Reading the interface of a minibinder for an Agromyces transcriptional regulator

The target, a winged helix-turn-helix transcriptional regulator from Agromyces: MRLLMVLSHRGPSSVGDLAAAVGVDQPRASRLVQAAVDAGYVRREVDPNDARRSILVITDAGRTALSAVLDHRRASIERALSDFSADDRAAFARLLTRFAEAWGRTHG

The starting minibinder, 69 residues long: DAYFELLIDIMFILLYLGEQVKKEGKEEAFQEVVESWRKVAALAEKAGRKIGMEPEVEELDREFQELEQ

Modelled complex:
Amino acid sequence: MRLLMVLSHRGPSSVGDLAAAVGVDQPRASRLVQAAVDAGYVRREVDPNDARRSILVITDAGRTALSAVLDHRRASIERALSDFSADDRAAFARLLTRFAEAWGRTHG
Amino acid sequence: DAYFELLIDIMFILLYLGEQVKKEGKEEAFQEVVESWRKVAALAEKAGRKIGMEPEVEELDREFQELEQ
């Protein structure tokens, strides 16, 4: 979940900063934030530098949930590629890179 | 941003490919993955800067750098 990744890497952030980082408007960001708060992954705090503002902080439960998603992704990728030889893995890396470069040229 | 999401997904795949090749001691194959990583990471850094996602790319770079050691 990209919202949790942003809070994990940037630290405490405003809804506006999260909206920009995630690439959504503020109403959508506010709904995503509330869902994360309801799930226990994010909490709201008063900004220590400006008591009129609130900031969003990832919780320990949020960090655990993020790690679980990333571990699941890692395991799924490893399972899919488990029969690849080292040479095939290197070749796949080259082909994926070529694909990414081509995509950027046609969508850039 | 669909391109950025694609690049991040590819970086996760490259990280796992590199990990497996490194565990097997296949240095030549590992260096090919390193070269692929550098190319995709440069694309992701550029795309991420446009949308303020530099920290996500930096974290993946740190993970790959640890793998290279």

The site is mostly helical. Binder helices 1 and 2 lie along target residues R73 to G104, a mix of hydrophobic and charged side chains, while helix 3 meets the target's N-terminal region around M5 and H9.

All structures and outcomes here express a computer model's judgment of the interface, and none is a laboratory measurement. Each variant carries one binder mutation and is compared with the template, the best design so far.

Binder E5, in helix 1, packs against target R2 and forms a salt bridge with it. What does E5D do?

Prediction: Binding is predicted to be unchanged, and the template stays. D5 loses the packing but keeps the salt bridge, so a shorter acid seems sufficient.

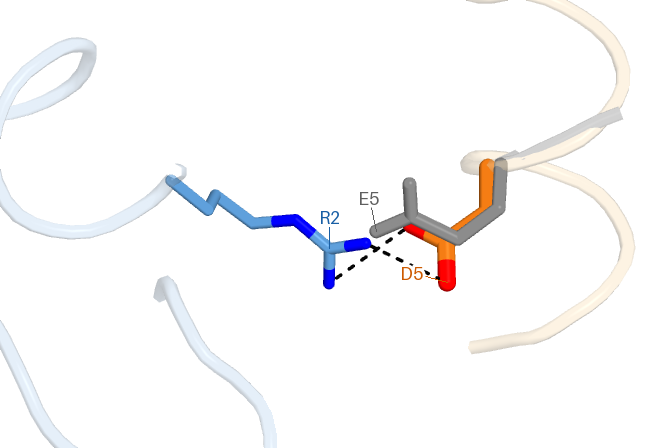
E5D beside target R2, with the old side chain gray, the new one orange and target residues blue. In every panel, a dashed line is a polar contact in that particular model; only those that persist from model to model count as bonds in the text.

Y16, also in helix 1, rests against target I77. How does Y16F fare?

Prediction: The mutation is predicted to be neutral and is not kept. F16 contacts target I77, E78 and L81, suggesting that the ring serves without its hydroxyl.

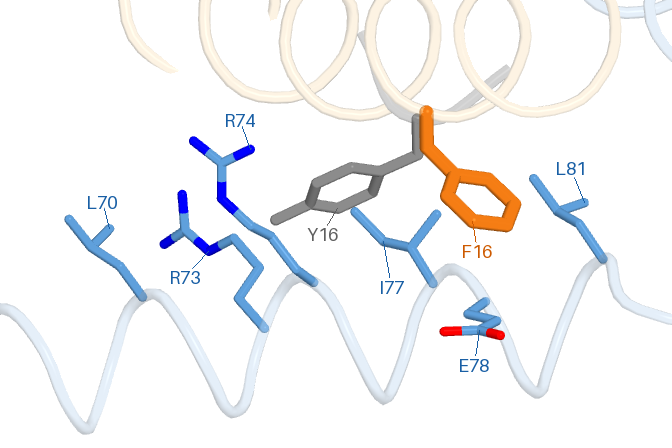
Y16F among target L70, R73, R74, I77, E78 and L81.

In helix 2, S36 sits against target A93. What follows from S36T?

Prediction: Predicted affinity is far lower, so serine stays. The binder can no longer be placed reliably, leaving no contacts to interpret. Threonine's branch next to the backbone may fit poorly where these helices meet.

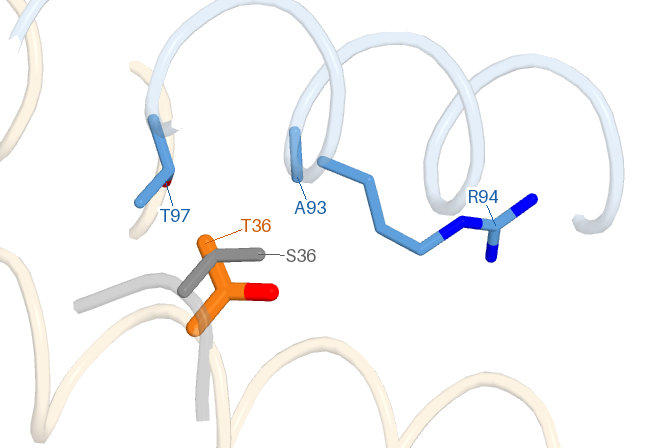
S36T near target A93, R94 and T97.

L15 of helix 1 only grazes target R74. Does L15M matter?

Prediction: Predicted binding is unchanged, and leucine remains. M15 finds no consistent partner, as might be expected at the interface's margin.

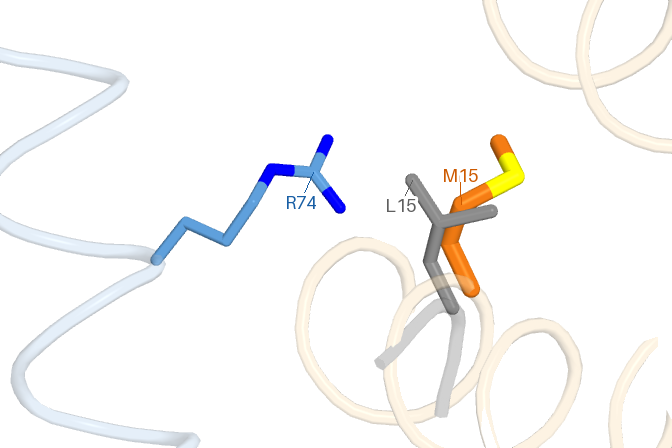
L15M beside target R74.

Q20 of helix 1 leans on target R89. What happens with Q20E?

Prediction: The modelled interaction is about as strong, and the template stands. E20 leans on the same arginine without gaining a salt bridge, so the charge apparently adds little.

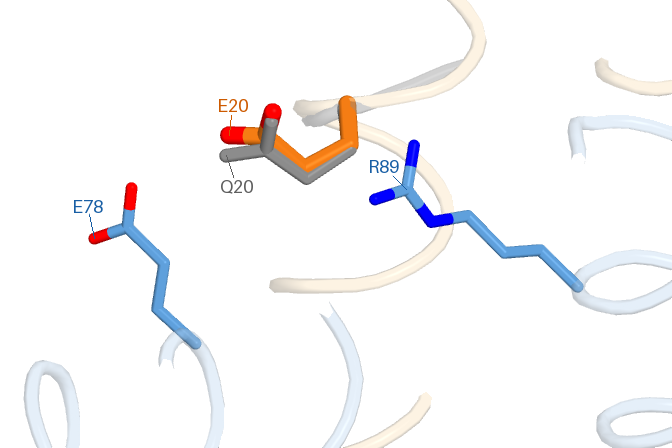
Q20E with target E78 and R89.

Binder S36 still faces target A93. How does S36Y compare?

Prediction: This mutation is expected to hurt and is dropped. Y36 reaches target A93, R94 and T97, but binder V21 loses target A86 and R89, and binder K26 also loses A86. The ring may wedge the helices apart. Since the smaller threonine fares worse still, shape probably matters as well as size.

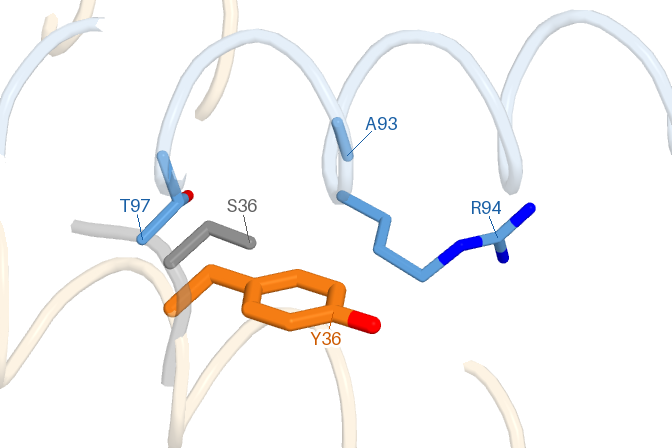
S36Y near target A93, R94 and T97.

In helix 3, E56 lies against target M5 and H9. What is the effect of E56Y?

Prediction: Predicted affinity holds level, and glutamate stays. Y56 touches both partners, so another long side chain seems able to substitute. Nearby, binder M53 gains target M5 while binder E59 loses target H9.

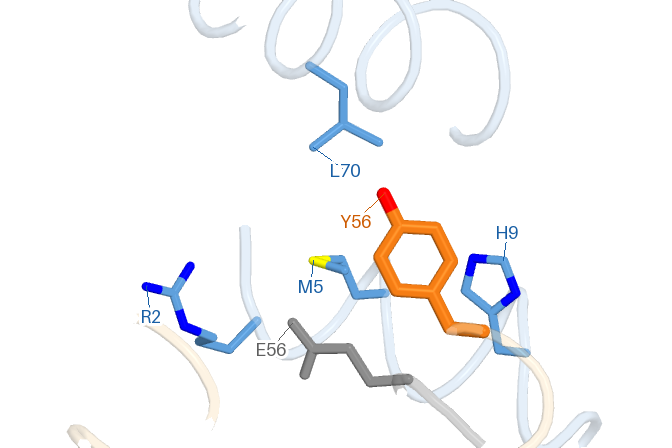
E56Y with target R2, M5, H9 and L70.

L14 of helix 1 packs against target A93. Where does L14S rank?

Prediction: It is predicted to be neutral and is not adopted. S14 hardly reaches the alanine. Several other contacts disappear, including binder D9's salt bridge to target R73, while helix 2 makes new ones with target A90 and T97 that may compensate.

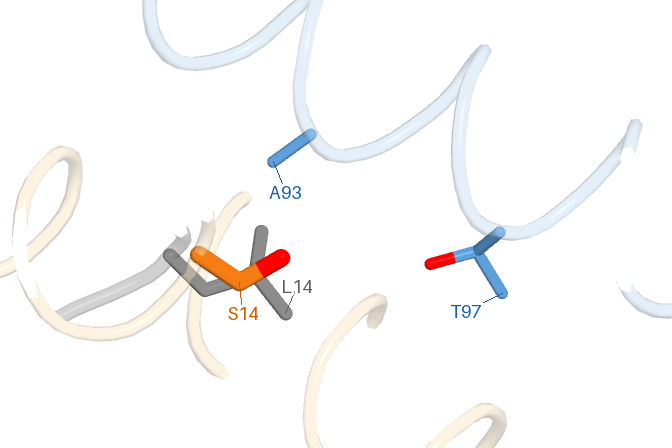
L14S near target A93 and T97.

A29 of helix 2 touches target A86. What comes of A29K?

Prediction: Predicted binding is improved, and this variant becomes the template. K29 keeps that contact, extends to target D87 and A90, and forms a salt bridge with D87. Added reach and complementary charge probably both contribute.

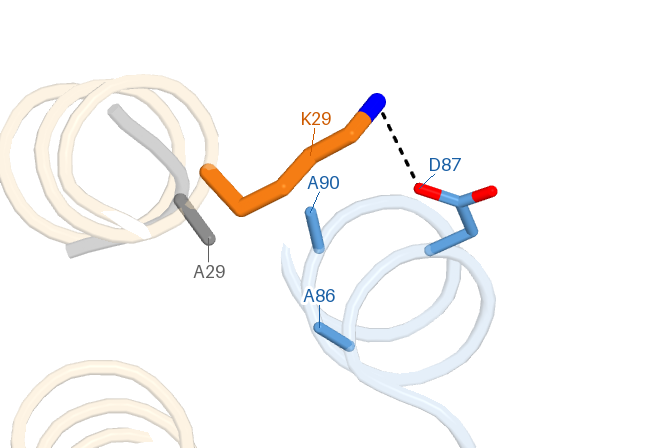
A29K with target A86, D87 and A90.

In this template, M53 of helix 3 nestles against target V6, H9 and R10. What does M53A do?

Prediction: The modelled interaction gets weaker, so methionine stays. A53 has no lasting target contact, and the losses elsewhere include the backbone hydrogen bond between binder I51 and target R10. Methionine likely anchors this part of the binder.

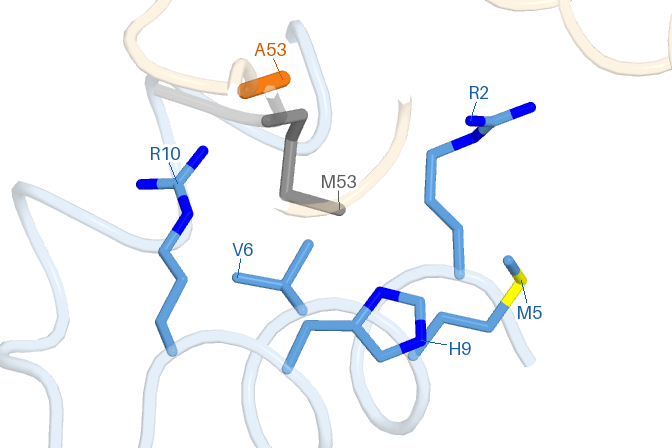
M53A among target R2, M5, V6, H9 and R10.

F12 of helix 1 lies against target R73 and R74. How does F12E fare?

Prediction: Predicted affinity is higher, and F12E joins A29K in the template. E12 forms salt bridges with both arginines, so this positively charged patch appears better served by an acid than by an aromatic ring.

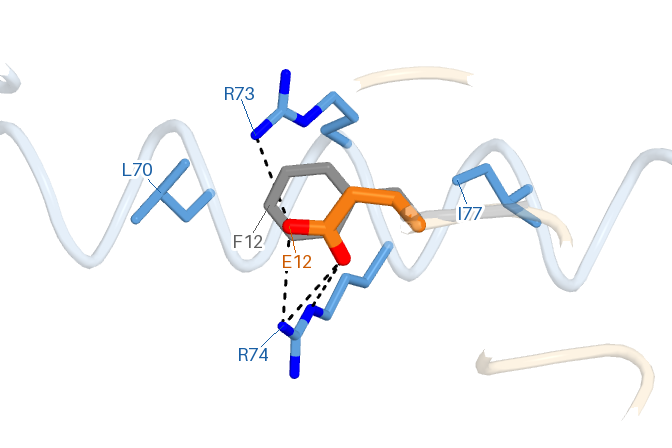
F12E with target L70, R73, R74 and I77.

Binder E56 now has a salt bridge to target R2, besides touching M5 and H9. What follows from E56T?

Prediction: The mutation is predicted to be deleterious and is discarded. T56 packs against and hydrogen-bonds to target H9 but misses R2 and M5, and binder M53 loses its H9 contact. Given that tyrosine is tolerated in an earlier template, lost reach is a likelier cause than lost charge alone.

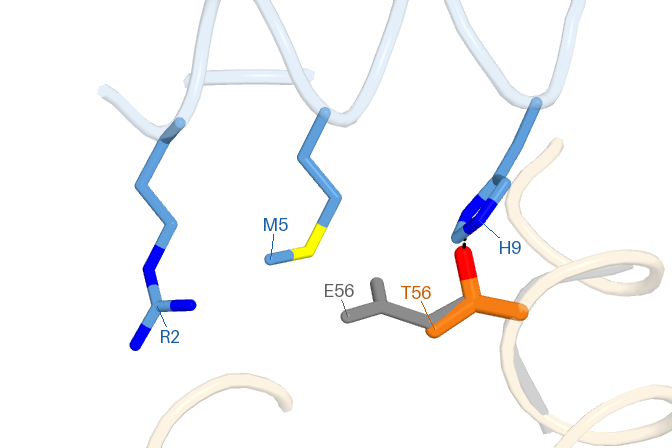
E56T near target R2, M5 and H9.

D9 of helix 1 forms a salt bridge with target R73. What happens with D9L?

Prediction: Predicted binding is unchanged, and aspartate remains. L9 packs against the arginine instead, perhaps offsetting the loss of both that bridge and the one from binder E12 to target R74.

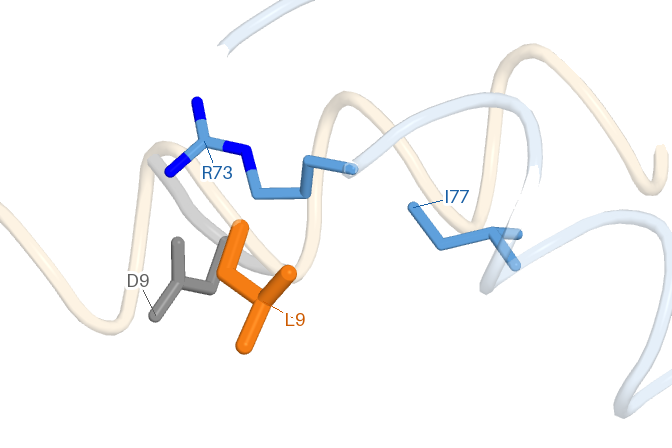
D9L beside target R73 and I77.

E45 of helix 2 has no regular partner on the target. Does E45F alter anything?

Prediction: It is expected neither to help nor to hurt, and the template stands. F45 also makes no stable contact, presumably being too distant.

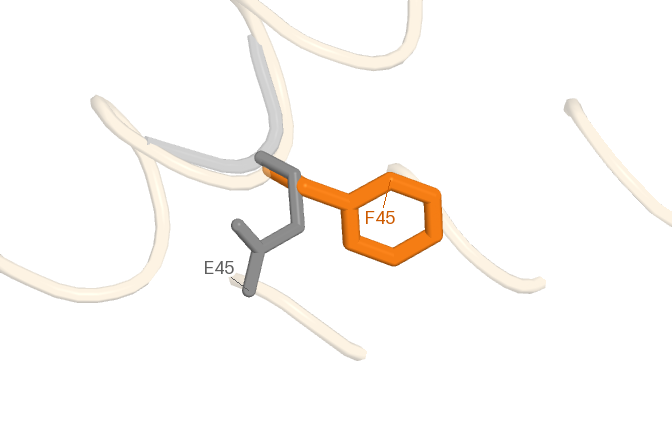
E45F, with no target residue close enough to draw.

K39 of helix 2 rests on target T97. How does K39Q compare?

Prediction: Predicted affinity is about the same, and lysine stays. Q39 keeps the contact, which apparently needs no positive charge.

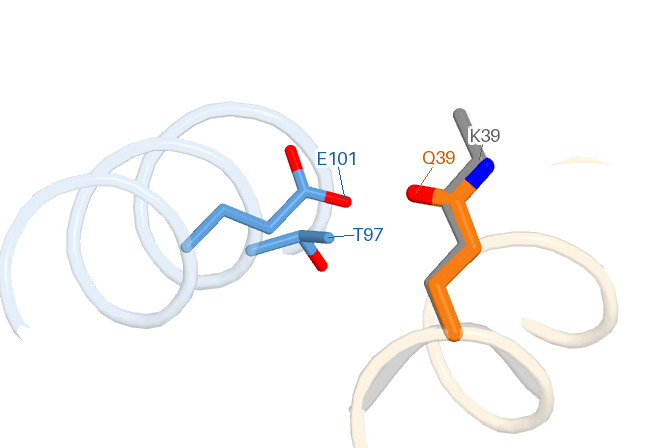
K39Q near target T97 and E101.

I10 of helix 1 packs against target L96. What is the effect of I10V?

Prediction: The mutation is predicted to be neutral and is not kept. V10 only brushes the leucine, and binder L43 loses target A100. The contacts do not explain why this is tolerated.

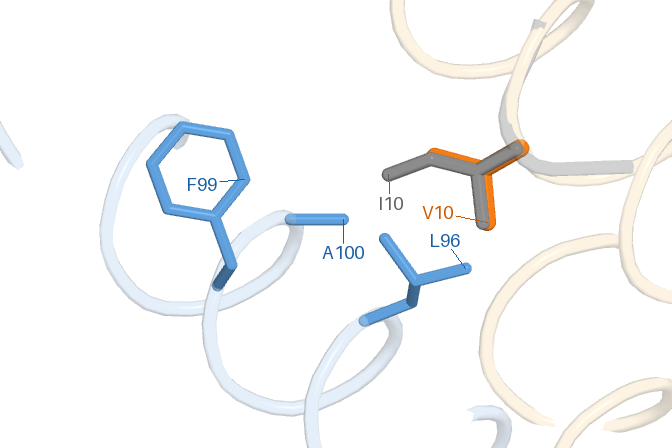
I10V with target L96, F99 and A100.

The best design is A29K/F12E, which has a confidently modelled interface and far better predicted binding than the start: DAYFELLIDIMEILLYLGEQVKKEGKEEKFQEVVESWRKVAALAEKAGRKIGMEPEVEELDREFQELEQ

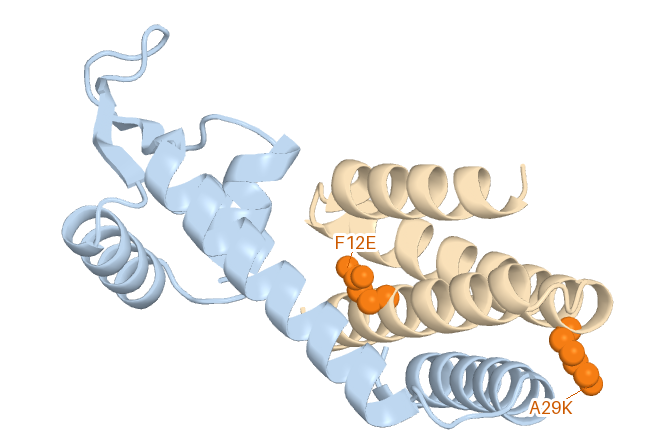
The final complex, with the target pale blue, the binder pale orange and the A29K/F12E side chains as orange spheres.

The predictions favor a hydrophobic core bordered by matched charges. In the modelled core, binder Y3, L6, I10, I13, Y16 and L17 cover target I77, L81, F92, L96, F99 and W103. Of these positions only 10 and 16 are varied, and they tolerate valine and phenylalanine respectively. At the border, the favored residues are an acid at binder position 12, facing target R73 and R74, and lysine at 29, facing target D87. Other charge changes, at binder positions 9, 20 and 39, make little predicted difference.

Against the target's N-terminal helix, the predictions favor reach: methionine at binder position 53 and a long side chain, glutamate or tyrosine, at 56. They argue against shortening either one, and against replacing the small serine at 36, opposite target A93, with a branched or bulky residue.